A lone phenylalanine, close to the end of the chain, is the only aromatic residue at this site on a DHHA1 domain-containing protein from Streptomyces. Around it lie a helix and the exposed edge of a strand. The binder is a nanobody of 122 residues, and both chains are numbered sequentially as shown, without an antibody numbering scheme.

Target: ATDVDGTLVVTATTDGDARALALAVRERLPATRPGVVVVGSPAGERATLVAAVNGAARSAGRDASALVKRLLDGRGGGSPELAQGGGIPSDRLPGTLDSVPALLFRA

Starting nanobody: QVQLQESGGGLVQAGGSLRLSCAVSGSTSDIDQYDWYRQAPGKQRELVASLESDGRTKYADSVKGRFTITRDNAKNTVYLQMNSLKPEDTAVYYCHAQSLLDLEYLIRIFYWGQGTQVTVSS

Here is the predicted structure of the unmutated complex.
């Protein structure tokens, strides 16, 4: 059901404050559509991911902590609305972000 | 906002062909890539074909030489021509679009269609 509700997925990359960017992007999404935001922040050889979901996405069953853990093989954590984790190689960050839209569907 | 609506799915014998269509509406000027994905029951949704705005295409190894992605800009429609279909191609096929809105932060928004069923009988 959630896939047909027009879930918006937004990804971004910054060498700055990934949490701040994720929150800013989430606030700009329409409140009536499920929205999922994932921001990557490379720092040298390693990168951090931050995931944020809006209220509509929460109502549709999306969980930011679960998403981060799926992206990071069980690592990371936070709340259902906002989560983060690190330790991915920076050169894998683009592919990791590209995988997010499809990962929202179970496999 | 971008809306994607697939059509053209159905039941076909192995070895046959189908053409899927994806009607694209809304604010399409920022779209820089169209994709087709598919998902079989119990499997992960997988990329099948991609078409970038500069005309470059990519295909999953399992469909190379059999599937072709094209776009008709006048009709705002993206197609997937599927030839030499096999039972393993059975899946729900999804149109997918990507917009690149910001080059400094690489902000991308992704859109999904609702899917169309393709069933290939042996």
């Amino acid at each position: 059901a959630t896939d047909v509700d027009g879930t918006l997925v937004v990804t971004a990359t910054t060498d700055g404050d990934a949490r701040a960017l994720a929150l800013a992007v989430r606030e700009r999404l329409p409140a009536t559509r499920p929205g999922v935001v994932v921001v990557g922040s490379p720092a040298g050889e390693r990168a951090t991911l931050v995931a944020a979901v809006n209220g509509a996405a929460r109502s549709a069953g999306r969980d930011a902590s679960a998403l981060v853990k799926r992206l990071l093989d069980g690592r990371g954590g936070g709340s259902p609305e906002l989560a983060q984790g690190g330790g991915i190689p920076s050169d894998r960050l683009p592919g990791t972000l590209d995988s997010v839209p499809a990962l929202l569907f179970r496999a | 906002q971008v809306q994607l609506q697939e059509s053209g799915g159905g039941l076909v014998q192995a070895g046959g062909s189908l053409r899927l269509s994806c009607a694209v509406s809304g604010s399409t000027s920022d779209i820089d890539q169209y994709d087709w994905y598919r998902q079989a029951p119990g499997k992960q949704r997988e990329l099948v074909a991609s078409l970038e705005s500069d005309g470059r295409t990519k295909y999953a190894d399992s469909v190379k030489g059999r599937f072709t992605i094209t776009r008709d800009n006048a009709k705002n429609t993206v197609y997937l021509q599927m030839n030499s279909l096999k039972p393993e191609d059975t899946a729900v096929y999804y149109c997918h679009a990507q917009s690149l809105l910001d080059l400094e932060y690489l902000i991308r928004i992704f859109y999904w269609g609702q899917g169309t069923q393709v069933t290939v009988s042996s």

At the outset, the nanobody's CDR3 loop runs along that strand. Its Tyr105, Arg108 and Phe110 make backbone hydrogen bonds with the target's Thr13, Thr11 and Val9, respectively, while framework residues Arg45 and Trp112 rest against the target's phenylalanine, Phe105. All structures here are computed, and each effect comes from comparing predicted interfaces, with nothing measured.

The first step, Tyr105Leu in CDR3, seems to hurt badly. The tyrosine pairs with the backbone of the target's Thr13 and leans on Thr14, whereas the leucine variant finds no reliable docked position. Leucine could make the same backbone bond, so the broad ring may be what helps seat the loop.

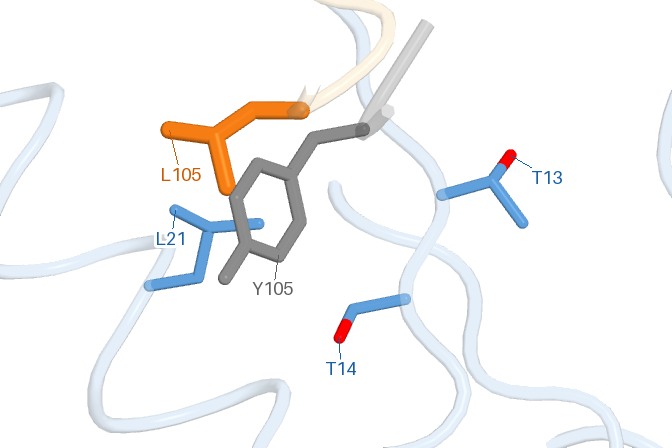
Tyr105Leu laid onto the earlier pose by target Thr13, Thr14 and Leu21, with the old side chain gray, the new one orange and target residues blue. Only one of the repeated predictions is pictured each time, with dashes for its possible hydrogen bonds; the description keeps to bonds found in a majority of the models.

Phe110Tyr, further along CDR3, likely favors complex formation. The ring keeps its backbone bond to the target's Val9 and its packing against Val9, Thr11 and Pro101. The added hydroxyl brings hydrogen bonds to target Thr11 and Asp98, which plausibly explains the gain: a greasy ring now has a polar tip where the target offers polar partners. Tyr110 is carried forward.

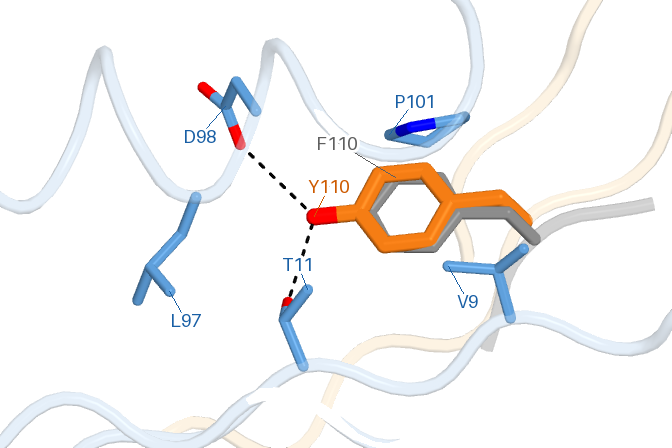
Phe110Tyr with target Val9, Thr11, Leu97, Asp98 and Pro101.

Binding-wise, the Arg108Ala variant is predicted to be severely impaired. The arginine's only steady contact is its backbone pairing with the target's Thr11, yet with alanine there is no convincing pose at all. The contacts do not explain so large a loss.

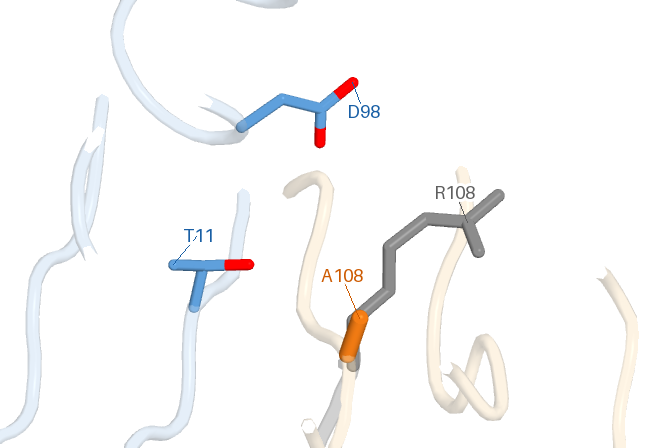
Arg108Ala laid onto the earlier pose, near target Thr11 and Asp98.

The complex formed with His96Leu, at the base of CDR3, is likely tighter than with the best design so far. Histidine packs against the target's Pro101 and leucine only grazes it, so the benefit may be indirect. The nanobody's Trp112 gains a hydrogen bond to the Pro101 backbone and Tyr111 meets target Leu8, although other contacts lapse, including Tyr110's bond to Thr11. Leu96 joins Tyr110 in the design.

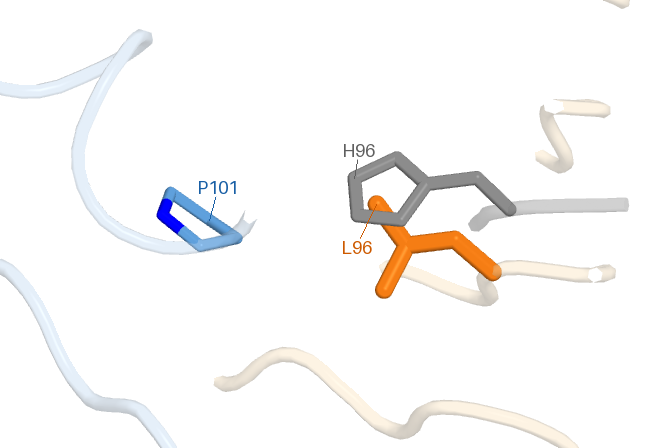
His96Leu beside target Pro101.

Arg108Ala, tried again with Leu96 in place, seems to do serious harm. Once more, a loop paired with the target's Thr11 gives way to a complex that cannot be placed with confidence.

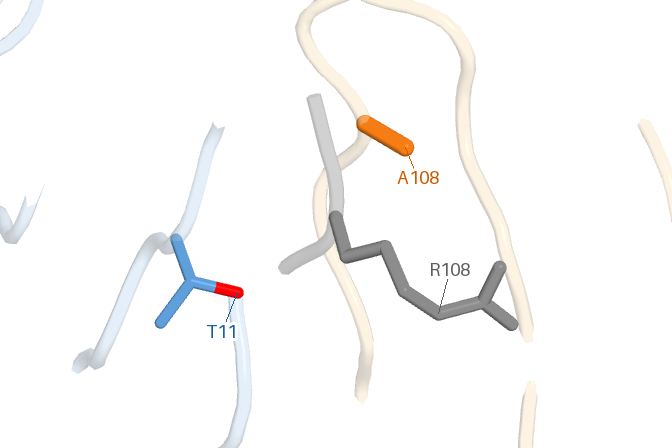
Arg108Ala next to target Thr11.

Gln98Arg in CDR3 likely favors binding. The glutamine has no lasting contact with the target, but the longer, positively charged arginine forms a salt bridge with the target's Asp98 (the shared number is a coincidence). The nanobody's Tyr110 also recovers hydrogen bonds to Thr11 and Asp98, while the contacts that Tyr111 and Trp112 gained with Leu96 fade. Two binder side chains now converge on one acidic group, and Arg98 is kept.

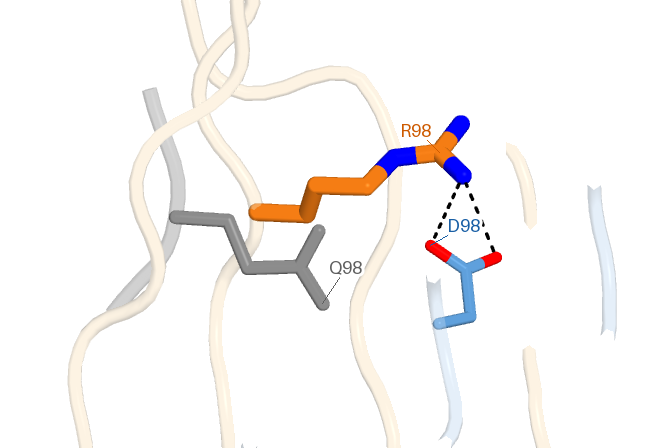
Gln98Arg with target Asp98.

For Tyr105Arg, predicted binding is impaired. By now the tyrosine touches both Thr14 and Leu21 of the target. Arginine preserves the backbone bond to Thr13 and the packing on Leu21, but lets go of Thr14. Taken with the leucine result, this suggests that a flat ring fits here better than a branched or flexible chain.

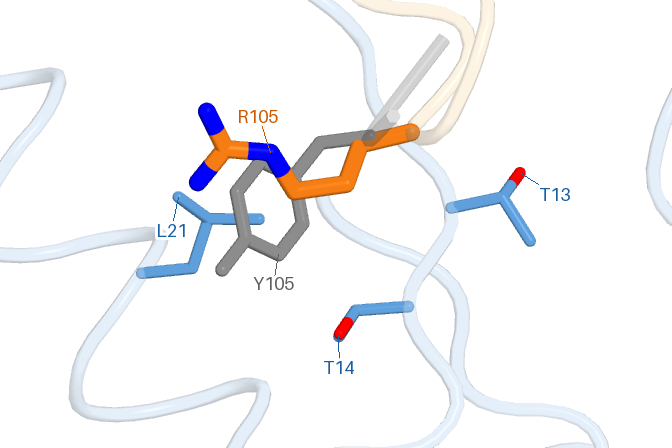
Tyr105Arg among target Thr13, Thr14 and Leu21.

With Tyr110Ser, the complex is likely far looser than with the best design so far. Serine holds on to the backbone bond with the target's Val9 and still touches Pro101, but loses the packing on Val9, Thr11 and Asp98 and the side-chain hydrogen bonds. The Arg98 salt bridge goes too. A hydroxyl apparently needs the ring to carry it out to its partners.

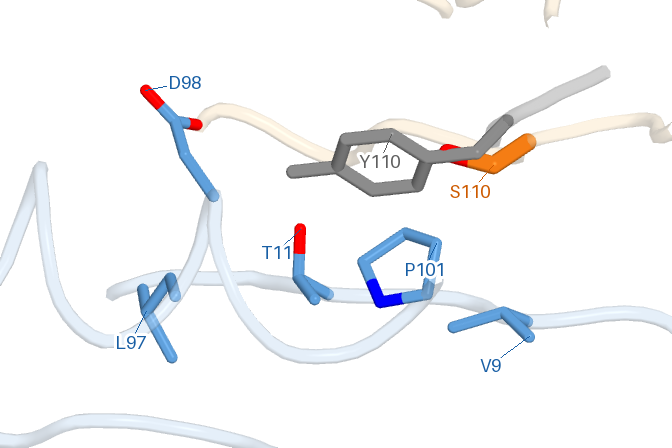
Tyr110Ser with target Val9, Thr11, Leu97, Asp98 and Pro101.

The Arg98Gly replacement seems to hurt a great deal. Without a side chain there is no salt bridge to the target's Asp98, and the nanobody's Tyr110 loses its hold on that aspartate as well. Glycine may also make the loop floppier.

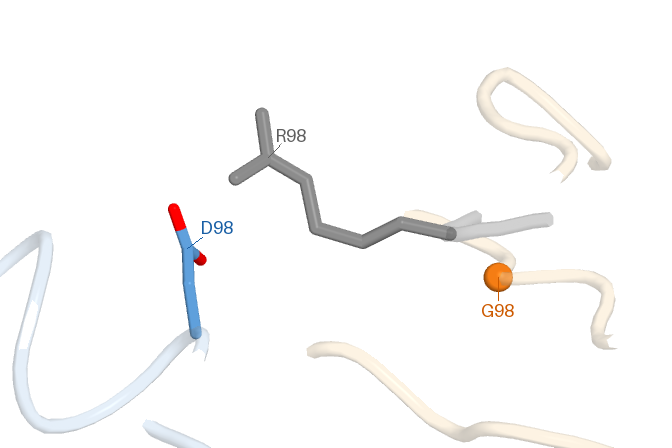
Arg98Gly near target Asp98.

Arg108Trp likely disfavors complex formation, and strongly. The backbone bond to the target's Thr11 survives, but the large ring finds no contact of its own, and the nanobody's Tyr110 loses its hydrogen bonds to Thr11 and Asp98. Bulk alone does not seem to stand in for arginine.

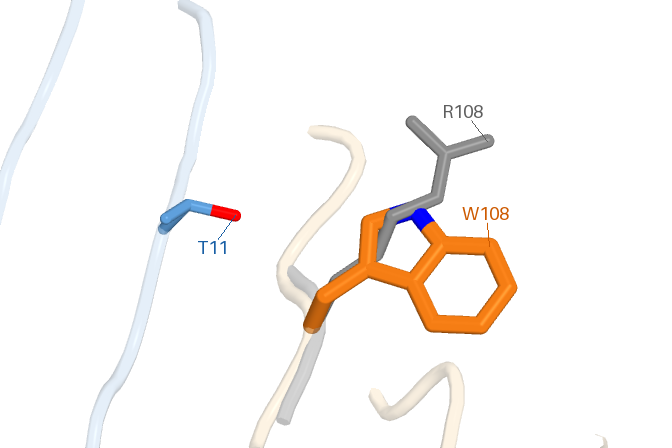
Arg108Trp beside target Thr11.

In terms of binding, the Ile109Phe variant is expected to be weaker. This CDR3 isoleucine sits against the target's Val10, and phenylalanine extends that contact to Leu8 and Leu29. Meanwhile, neighboring Tyr110 comes away from target Asp98. The extra hydrophobic contact may come at the price of nudging a more valuable residue out of place.

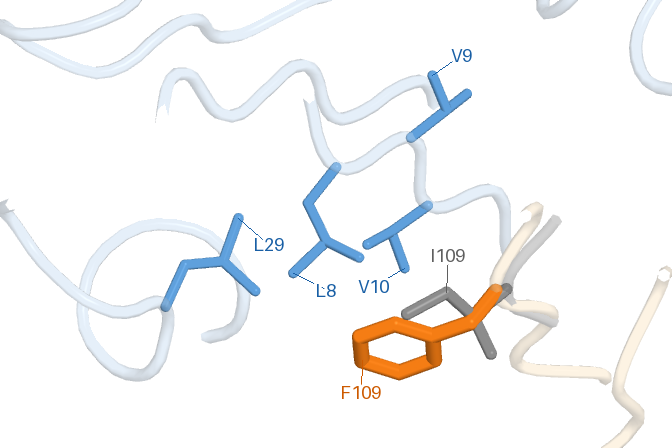
Ile109Phe with target Leu8, Val9, Val10 and Leu29.

The complex bearing Glu104Arg is likely no different in stability from the best design so far. Either side chain at this CDR3 position merely brushes the target's Thr13, so reversing the charge probably has little to act on. Glu104 stays.

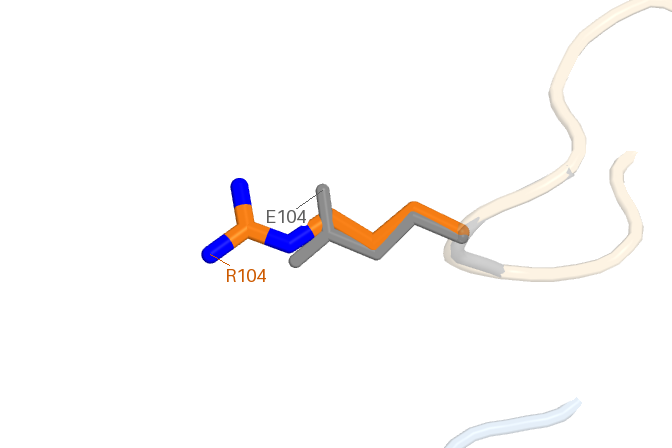
Glu104Arg, with no target residue close enough to be drawn.

The Tyr110Lys change seems to be very damaging. Tyrosine ties together the target's strand, at Val9 and Thr11, and its helix, at Asp98 and Pro101, while the lysine variant yields no trustworthy pose. Lysine could in principle pair with the aspartate, but it lacks the flat face that presumably fills the space between strand and helix.

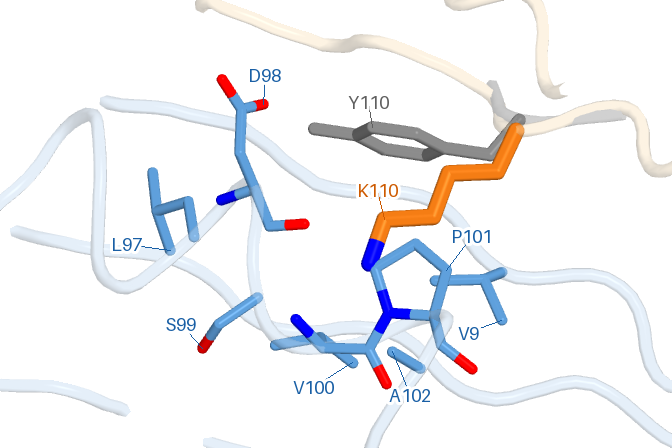
Tyr110Lys laid onto the earlier pose, with target Val9 and the stretch from Leu97 to Ala102.

Glu104Asp likely leaves complex formation unaffected. The shorter acid skims the target's Thr13 just as glutamate does, consistent with a position at the fringe of the interface. The replacement is not kept.

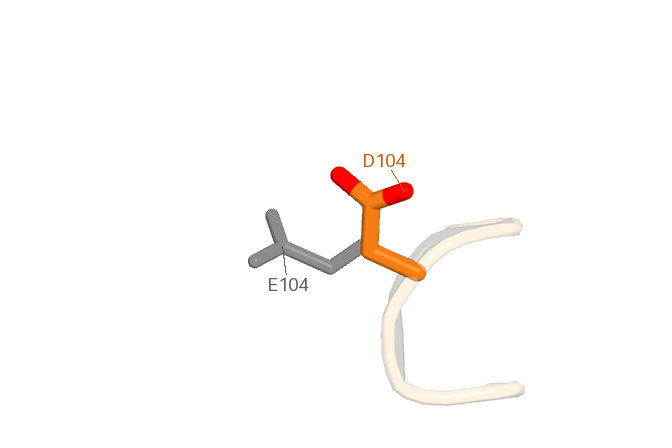
Glu104Asp, with no target residue within drawing range.

Binding-wise, Arg108Ser comes out impaired in the prediction. The backbone bond to the target's Thr11 remains and nothing else visibly changes, so again the contacts give no explanation. Serine costs less than alanine or tryptophan, but all trail arginine, which may contribute through loop shape or longer-range charge effects.

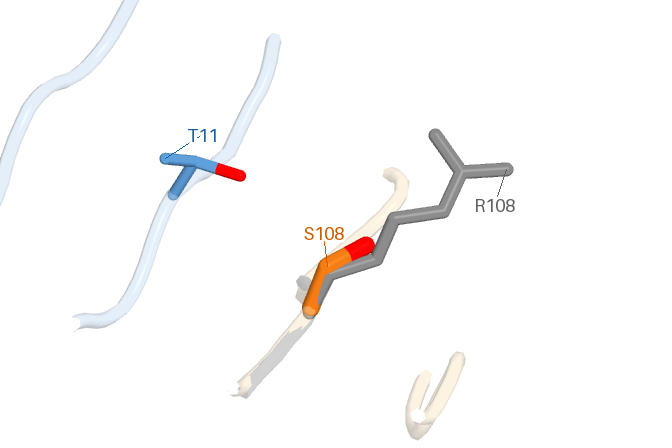
Arg108Ser next to target Thr11.

The nanobody bearing Arg98Asn likely forms a looser complex than the best design so far. Short and neutral, asparagine makes no steady contact where arginine bridges to the target's Asp98. The binder shifts on the target, and its Tyr110 loses the hydrogen bonds to Thr11 and Asp98. As with glutamine and glycine, the missing reach and charge are the probable cause.

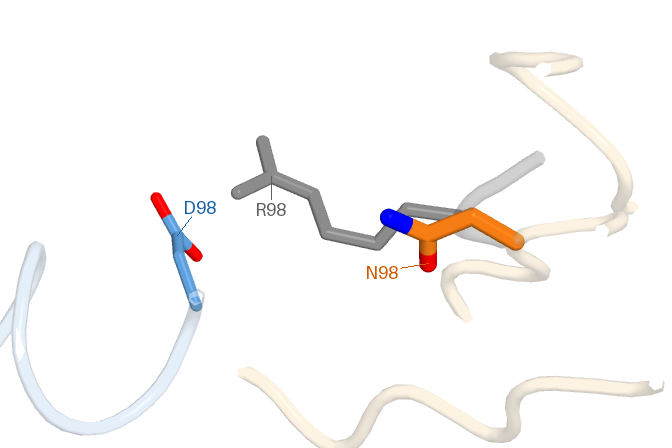
Arg98Asn near target Asp98.

The Ile107Met replacement in CDR3 seems to make no real difference. Isoleucine lies only loosely over the target's Val10, Thr11, Ala12 and Val25. Methionine settles more firmly on Val10, Ala12 and Val25, but the nanobody's Leu106 slips off target Thr13, and the two effects may cancel. Ile107 stays.

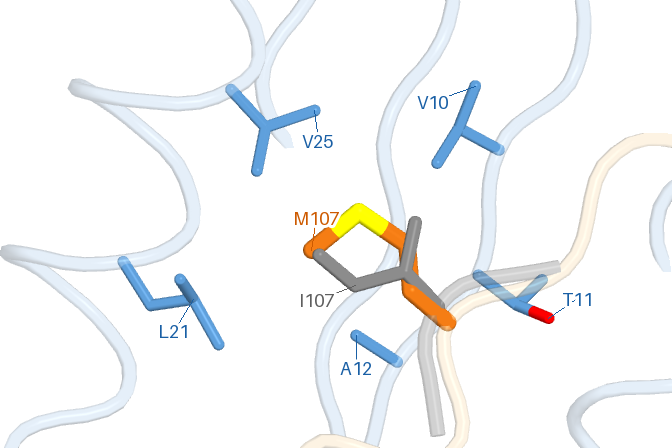
Ile107Met with target Val10, Thr11, Ala12, Leu21 and Val25.

The best design overall carries Phe110Tyr, His96Leu and Gln98Arg. It is predicted to bind far better than the starting nanobody, with a confidently modelled interface.

Final nanobody: QVQLQESGGGLVQAGGSLRLSCAVSGSTSDIDQYDWYRQAPGKQRELVASLESDGRTKYADSVKGRFTITRDNAKNTVYLQMNSLKPEDTAVYYCLARSLLDLEYLIRIYYWGQGTQVTVSS

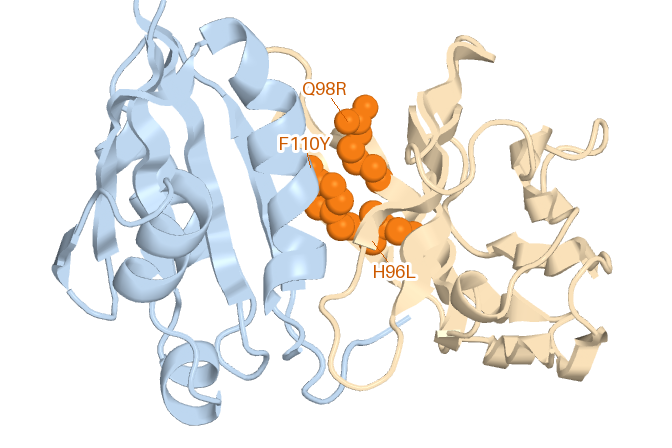
The final complex, with the target pale blue, the binder pale orange and the side chains that differ from the start as orange spheres.

For this target, the predictions favor a CDR3 that pairs backbone to backbone with the target's Val9, Thr11 and Thr13. On that foundation, the binder does best with tyrosine at 110, packing between strand and helix and hydrogen bonding to target Thr11 and Asp98, and with arginine at 98 to form a salt bridge with the same aspartate. Tyrosine is preferred at binder position 105, against target Thr14 and Leu21. So are arginine at 108 and leucine over histidine at 96, for reasons the contacts leave unclear. The framework completes the modelled interface: Tyr37, Arg45 and Trp112 cover the target's Pro101, Ala102 and Phe105 between them, and Gln39 bonds to the backbone of target Arg106, though none of these was varied.

The predictions argue against giving up the rings at binder positions 105 and 110, against short or neutral residues at 98, against replacing Arg108, and against enlarging Ile109 to phenylalanine. Position 104 tolerates either charge, and 107 accepts methionine as well as isoleucine. Added hydrophobic contact is not enough in itself, especially if it disturbs the grip of Tyr110 and Arg98 on the target's Asp98.